Interviewer: The target is the HigA family addiction module antidote protein from Rhodospirillales.

Target sequence: MTRPNIHPGELLTEEFLKPIGVTTDDLARGLKVPHETISAIVGGRRGVCVDTALRLSRYFGTSDRFWLEAQLCYDLEHARGQAHTIQSEVKPLNPAA

Starting binder: MMTEVERVLRAFEARRQAIRERRAAGAPEEEVARAFRELLREERRYLRSVGLPHHAVPGRYFTVEDLLLIQALERAEQ

Predicted complex (target, then binder):
Amino acid sequence: MTRPNIHPGELLTEEFLKPIGVTTDDLARGLKVPHETISAIVGGRRGVCVDTALRLSRYFGTSDRFWLEAQLCYDLEHARGQAHTIQSEVKPLNPAA
Amino acid sequence: MMTEVERVLRAFEARRQAIRERRAAGAPEEEVARAFRELLREERRYLRSVGLPHHAVPGRYFTVEDLLLIQALERAEQ
């Protein structure tokens, strides 16, 4: 199965908001953040920063690492195109024999 | 003395753990994803049927990797 790079906003929308019936307005009010912050995350225009991640974890009752991990997975996959350049520019401190 | 809801939720957790064990034993990712998705759908249906739809928050029971696998399957089936 091909693994597309899933933005945290898509995960939030499809597996949390839609199934539970929580609107973006409800969420923004519950998290005490601007509506545009939620709208941008859901639309894939903004990542989940640490502050918003902790608010989401509190609101939904997940571990405090849940949304940070989702963002990390997305960022690492998104950066895959840079791996070649980084490996050519940066040498390991102790190169393996 | 355990309530009926608690008993059913423990049965769901046992099933979730069994799926993780199948993954660890090398089950194909697509098969694991389908099993997780069906379990999540069943758990949501149950919680809705007993008046607890807000308790169907997947991140309390499923890991990020589990849910990403489900979402990848959803995308592939579009």

All structures and outcomes here are predicted by a model, not measured in an experiment.

What does R44→H, in the binder's second helix, do?

Designer: Computed binding stays about level, and the starting design remains the incumbent. The arginine forms a salt bridge with target E15, hydrogen-bonds to its backbone and rests on target P19. Histidine only grazes P19, which suggests those polar contacts add little here.

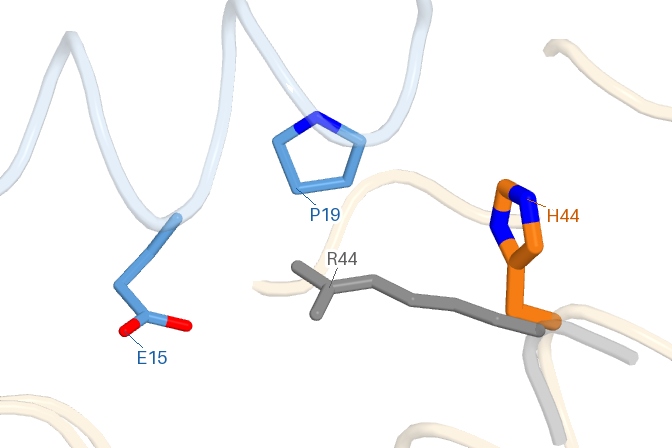
R44→H beside target E15 and P19, with the old side chain gray, the new one orange and target residues blue. In every panel, a dashed line is a polar contact in that particular model; the text goes by what most predictions agree on, which may be fewer bonds.

Interviewer: What about F36→L, in the same helix?

Designer: It comes out ahead in the prediction and becomes the incumbent. Neither side chain has a lasting contact with the target, so the contacts don't explain the gain.

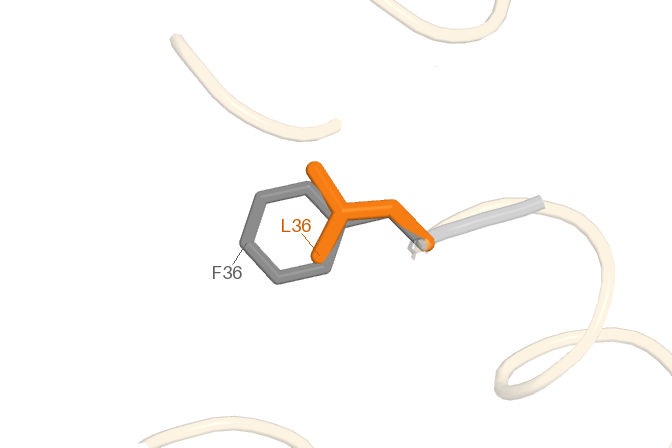
F36→L, with no target residue near enough to draw.

Interviewer: How about E30→M and L40→A in the second helix, with L69→Q and A72→M in the third?

Designer: Computed binding goes down sharply. Binder positions 30 and 40 lose faint contacts, glutamine hardly reaches target R3 where leucine sat against it, and position 72 trades target M1 for R3 while keeping P4. Binder R44 also loses its bonds to target E15, and binder L73 leaves M1. No single swap can be blamed.

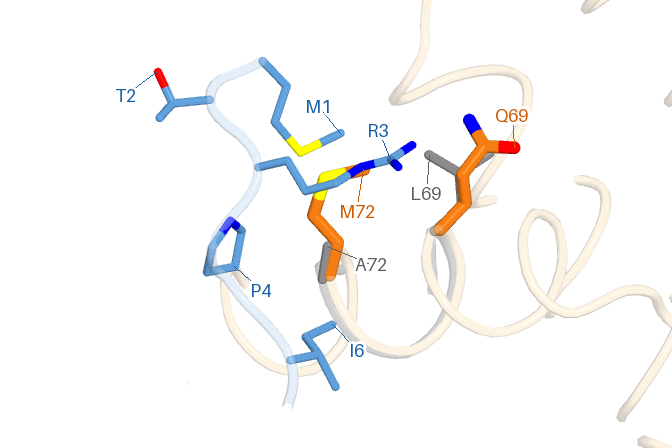
A72→M and L69→Q near target M1, R3 and P4.

Interviewer: What happens with R44→W, the loop swap H54→D, and Q71→L in the third helix?

Designer: Computed binding goes up, and all three are carried forward. Tryptophan gives up the bonds to target E15 and lies across target P19 and I20. Leucine loses glutamine's hydrogen bond to target E10 but settles among target I6, L11, E14 and E15. Position 54 loses only a glancing touch. Covering more nonpolar surface may be what helps, though the loop contacts change too: binder R60 engages target G61 and T62, while binder P58 leaves target E15 and F16.

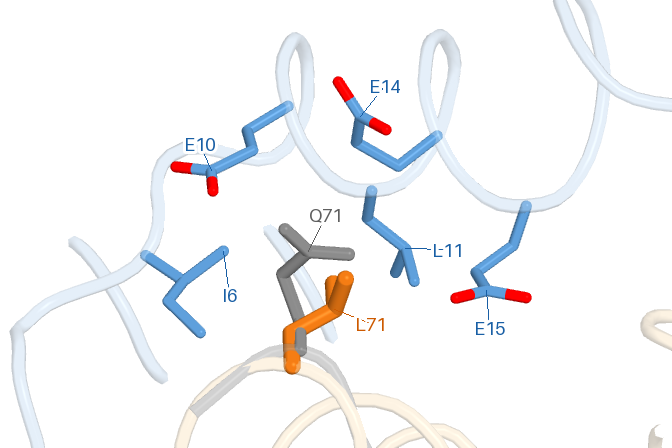
Q71→L among target I6, E10, L11, E14 and E15.

Interviewer: And E13→D in the first helix, together with L40→R and W44→R?

Designer: That trial falls far behind in the prediction. The variant has no reliable placement on the target, so its contacts can't be read. In the incumbent, binder E13 has no steady partner, L40 brushes target E15, and W44 covers target P19 and I20. Replacing two neighbouring nonpolar residues with positive charges may be the trouble.

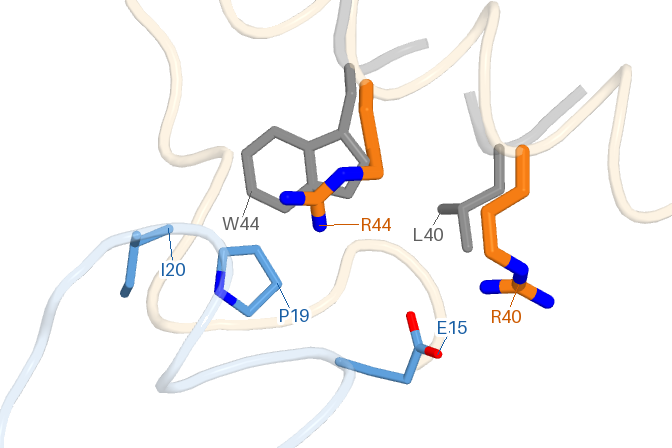
W44→R and L40→R laid onto the earlier design's pose, near target E15, P19 and I20.

Interviewer: What of E30→A and R48→N in the second helix, with V57→Y and F62→M in the loop?

Designer: There is a large drop in computed binding. Asparagine loses the hydrogen bond that the longer arginine makes to the backbone of target P19. Tyrosine keeps valine's contacts with target F16 and I20 and adds a hydrogen bond to the backbone of E15, while binder positions 30 and 62 stay marginal. Binder L68 leaves target C73, and binder E74 ends up near target E15, where the like charges may repel.

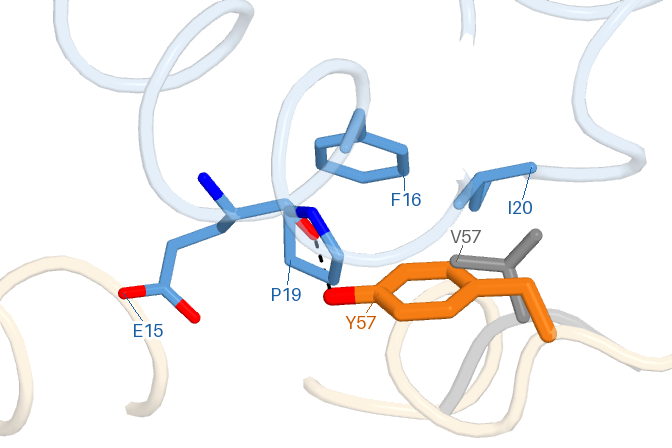
V57→Y with target E15, F16, P19 and I20.

Interviewer: What does L40→R do alone?

Designer: It sends computed binding far down. Leucine only skims target E15, and arginine might seem a natural partner for that acid, yet no dependable complex emerges. This swap is enough to undo the incumbent's predicted binding, and the contacts don't say why.

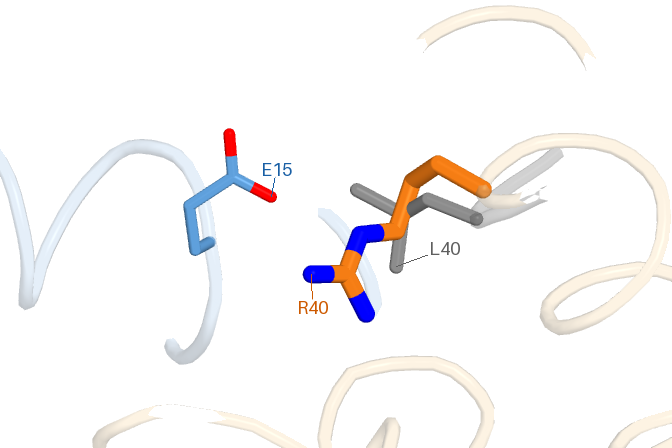
L40→R laid onto the earlier design's pose, beside target E15.

Interviewer: How do R48→G, R60→E in the loop, and L68→F and R75→F in the third helix fare?

Designer: They come out far behind in the prediction, with the binder's position uncertain. The swaps remove three arginines: two hydrogen-bond to the target backbone at P19 and G61, and the third pairs with target E10. Phenylalanine may also be too bulky for leucine's place against target I6 and C73. Any of these could contribute.

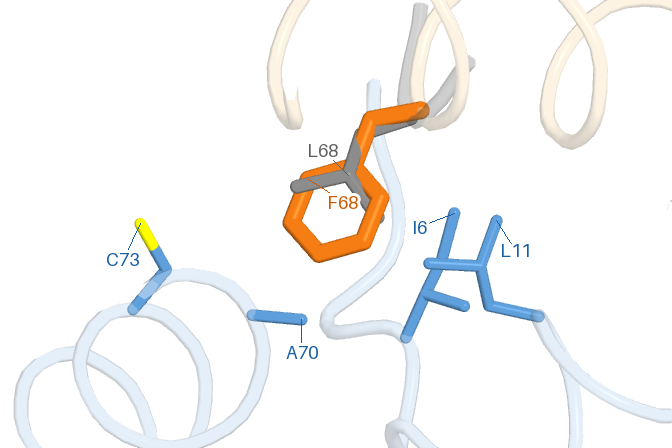
L68→F with target I6, L11, A70 and C73.

Interviewer: Suppose the third helix takes E65→R, L67→F, L73→V and R75→N?

Designer: Computed binding goes down steeply, and no convincing arrangement is modelled. In the incumbent, binder E65 and R75 form salt bridges with target R3 and E10, so reversing one charge and removing the other plausibly hurts. Nonpolar fit could suffer too, since binder L67 sits against target L11, F16 and F66, and binder L73 against target M1.

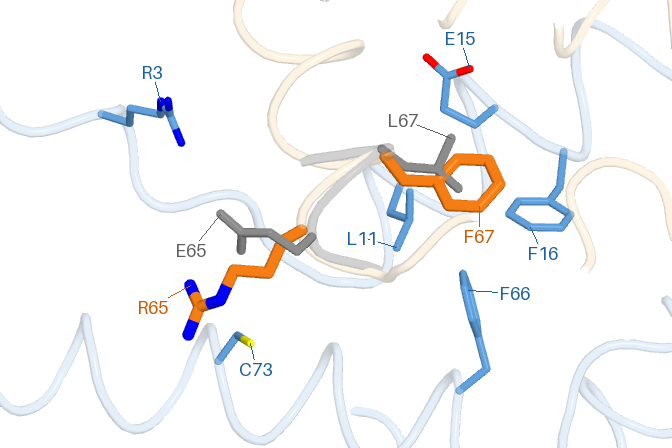
L67→F and E65→R near target R3, L11, F16 and F66.

Interviewer: What about L40→R, W44→R and L71→R together?

Designer: The prediction puts them far behind, without a trustworthy pose. The swaps replace the tryptophan on target P19 and I20 and the leucine on target I6 and L11. Because L40→R alone already causes a large fall, this says little about the other two.

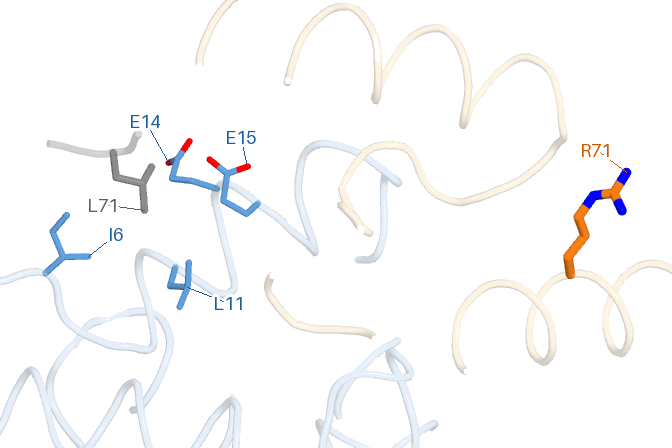
L71→R laid onto the earlier design's pose, among target I6, L11, E14 and E15.

Interviewer: And V64→P, at the start of the third helix?

Designer: Computed binding is essentially unchanged, so the incumbent keeps valine. Proline still meets target F66 and A70 but not E69, and binder E65 loses its salt bridge to target R3. Proline is often tolerated in a helix's first turn, which may be why it passes here.

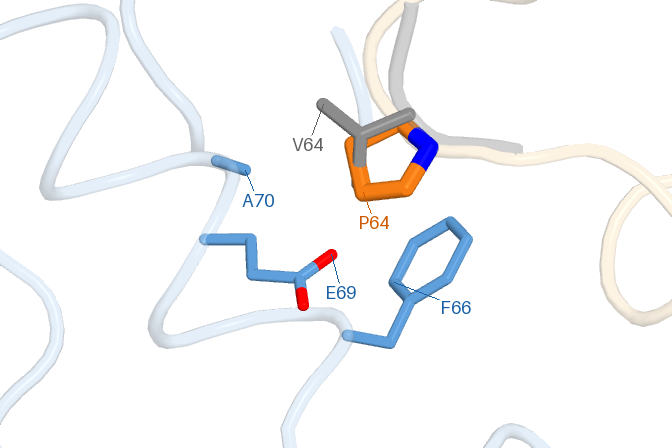
V64→P against target F66, E69 and A70.

Interviewer: What comes of R10→A in the first helix and E29→D in the second, plus L40→R and L71→R?

Designer: This set comes out ahead in the prediction, and all four join the incumbent. Binder R40 now forms a salt bridge with target E15. Binder R71 keeps leucine's contacts with target I6, L11, E14 and E15 and adds salt bridges to E10 and E15. Its long carbon chain and charged tip seem suited to a nonpolar patch edged with acids. Binder D29 retains the bridge to target R3, and binder position 10 stays off the interface. In the loop, binder G59 gains a backbone hydrogen bond with target E15, while binder R48 loses its bond to target P19.

So the effect of L40→R depends on its company. Compared with the three-arginine trial, this one keeps W44 and adds R10→A and E29→D, and any of those differences could matter.

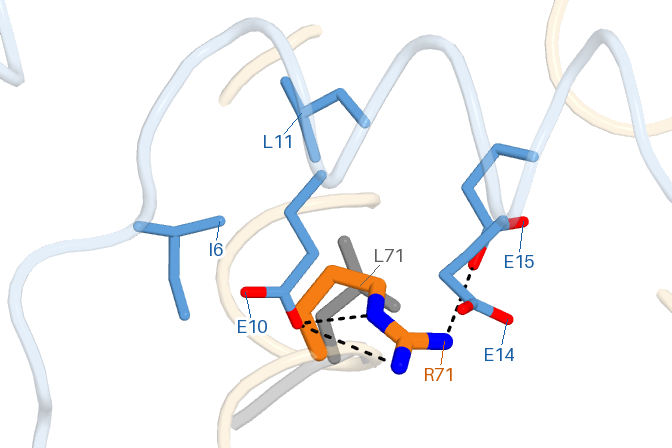
L71→R with target I6, E10, L11, E14 and E15.

Interviewer: What does D29→Y do?

Designer: It comes out about even in the prediction, and aspartate stays. Tyrosine leans on target R3 in place of the salt bridge, binder R40 gains packing against target E15, and binder L73 slips off target M1. A negative charge at 29 appears optional.

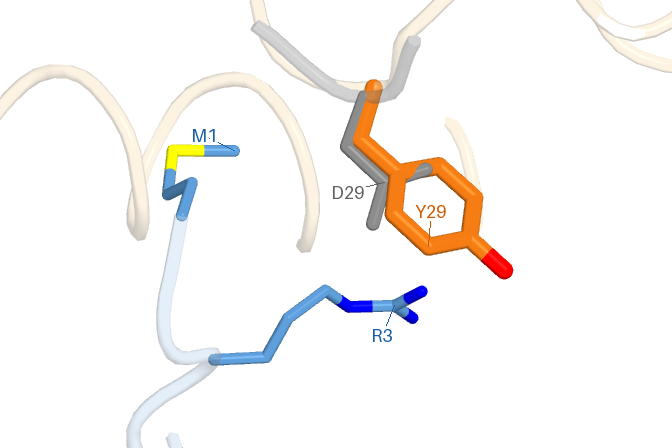
D29→Y beside target M1 and R3.

Interviewer: How about R40→E and L67→F, with V57→I and Y61→R in the loop?

Designer: Computed binding goes down. Glutamate replaces the salt bridge to target E15 with a like charge, a plausible cost. Isoleucine loses target I20, and the backbone bond between binder G59 and target E15 disappears. Phenylalanine keeps leucine's partners, and binder position 61 has no stable contact either way. The charge reversal isn't isolated, so it remains only a suspect.

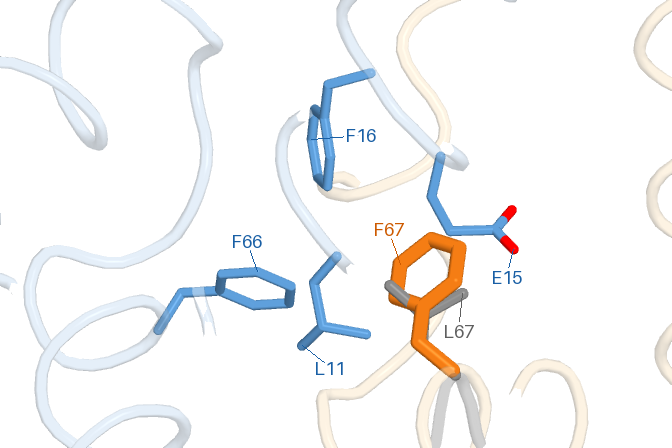
L67→F among target L11, E15, F16 and F66.

Interviewer: Take P58→N and R60→P in the loop, with I70→E and A72→V in the third helix. What happens?

Designer: The variant lands far behind in the prediction and can't be placed with confidence. It removes the proline resting on target P19 and the arginine that hydrogen-bonds to the backbone of target F60 and G61. Moving a proline could reshape the loop. The swaps also put an acid where isoleucine grazes target E15, and more bulk where alanine meets target M1.

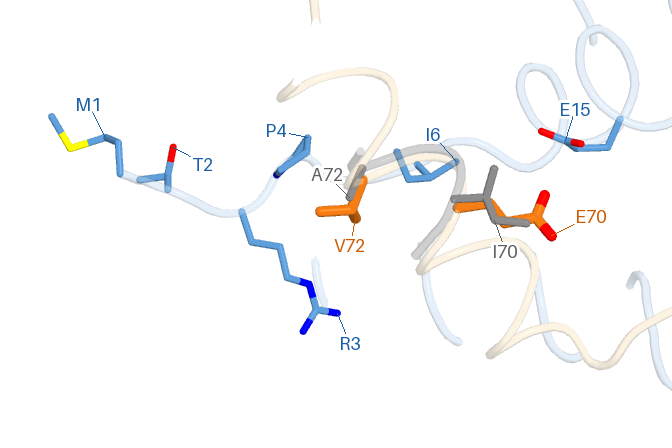
A72→V and I70→E near target M1, R3, P4 and E15.

Interviewer: And the loop swaps P58→V, R60→N and T63→A, along with L69→F?

Designer: Down goes computed binding, by a wide margin. Valine leaves target P19, and asparagine only brushes the target loop around G61, without arginine's hydrogen bonds. Binder V57 loses target F16, and binder G59 its bond to target E15. Binder positions 63 and 69 keep their contacts, so a loosened loop is a reasonable guess. New hydrogen bonds from binder R40 and R48 don't make up the loss.

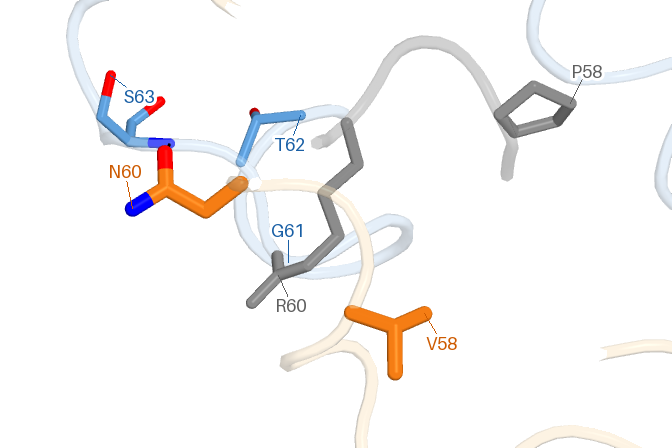
R60→N and P58→V near target G61, T62 and S63, with the old binder laid onto the new pose.

Interviewer: What about P58→Y, G59→W, V64→R and A72→R?

Designer: Computed binding goes a long way down, with no credible docked structure. Four compact residues become large ones. Binder P58 and G59 lie against target P19 and the backbone of E15, binder V64 against target F66, E69 and A70, and binder A72 against target M1. Crowding is a likely explanation, and the loop may also need glycine's flexibility.

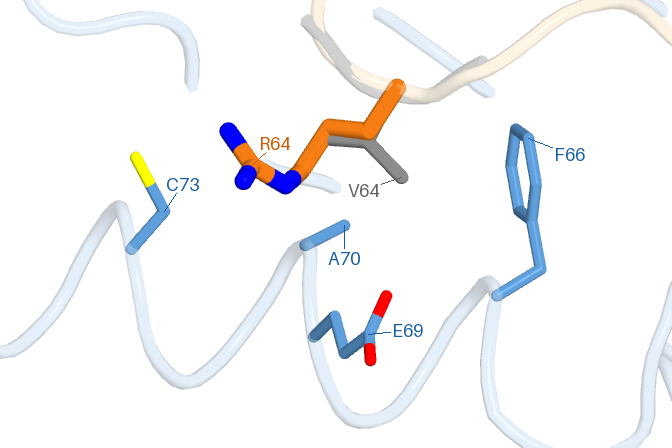
V64→R with target F66, E69, A70 and C73.

Interviewer: How do D29→L and A72→I fare with the loop swaps H55→P and T63→I?

Designer: They come out behind in the prediction. Leucine loses the salt bridge to target R3, though the earlier tyrosine suggests that bridge is dispensable. Histidine rests on target F60 and G61, whereas proline only skims Y59 and F60. Binder position 72 moves from target M1 to P4 and I6, and position 63 stays peripheral. Binder V57 also loses target F16 and I20, so poorer loop packing may contribute, even though binder F62 picks up F16.

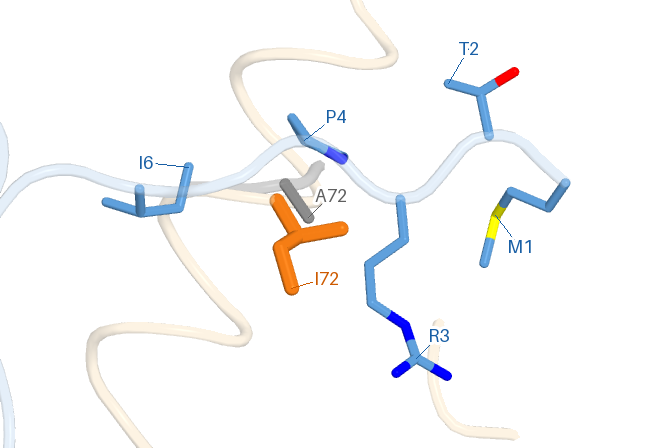
A72→I near target M1, P4 and I6.

Interviewer: What happens with W44→R, L67→F and L69→A?

Designer: The prediction leaves them far behind, and the binder shifts on the target. Arginine touches target P19 where tryptophan covers I20, alanine scarcely reaches target R3, and phenylalanine keeps the same partners. Binder V57 comes off target F16 and I20. Uncovering that nonpolar patch may be the cost, but the swaps can't be separated.

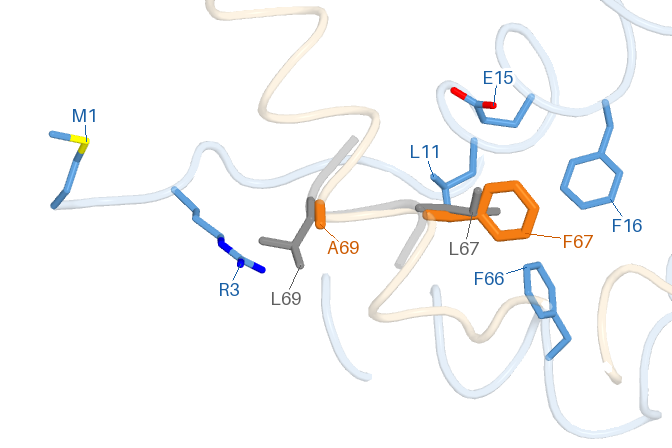
L67→F and L69→A near target R3, L11, F16 and F66.

Interviewer: Which design is best overall?

Designer: It is the incumbent carrying R10→A, E29→D, F36→L, L40→R, R44→W, H54→D and Q71→R, the last by way of leucine. It comes out far ahead of the start in the prediction, with a confidently modelled interface.

Final binder: MMTEVERVLAAFEARRQAIRERRAAGAPDEEVARALRELRREEWRYLRSVGLPDHAVPGRYFTVEDLLLIRALERAEQ

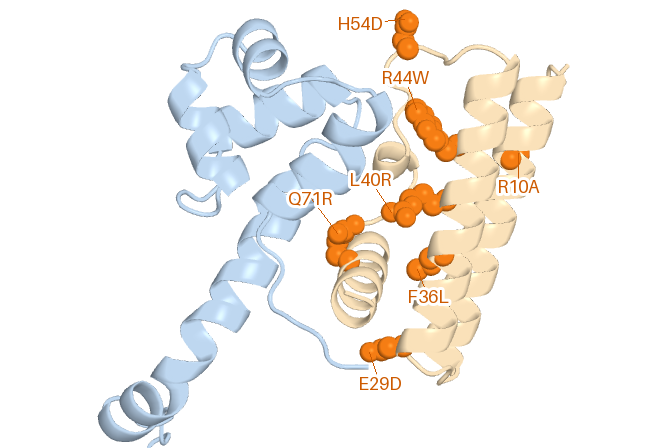
The final complex, with the target pale blue, the binder pale orange and side chains that differ from the start as orange spheres.

Interviewer: What does this target want from a binder?

Designer: The predictions favor a helix that lays nonpolar side chains on the target and meets the nearby acids with positive charge. Binder L67 and L68 cover target I6, L11, F16, F66 and C73, and a compact valine or proline at binder position 64 meets target F66 and A70. Binder L69, A72 and L73 hold the target's N-terminal segment. Arginines at binder positions 40, 71 and 75 pair with target E10 and E15, although R40 is favored only in combination and is strongly disfavored when introduced alone.

They also favor nonpolar cover for target I20, from binder W44 and V57, and a loop that stays close to the target. There, binder H55 and P58 supply packing, while G59 and R60 hydrogen-bond to the target's backbone. Binder position 29 accepts an acid or tyrosine beside target R3. Leucine is favored over phenylalanine at binder position 36, so residues without a steady target contact matter too.

The predictions disfavor designs that put acids near target E15, rework the loop at binder positions 55 to 60, enlarge binder A72, or place phenylalanine at binder position 67. Those warnings all come from combined swaps, so they are patterns to be wary of, with no single swap shown to be the cause.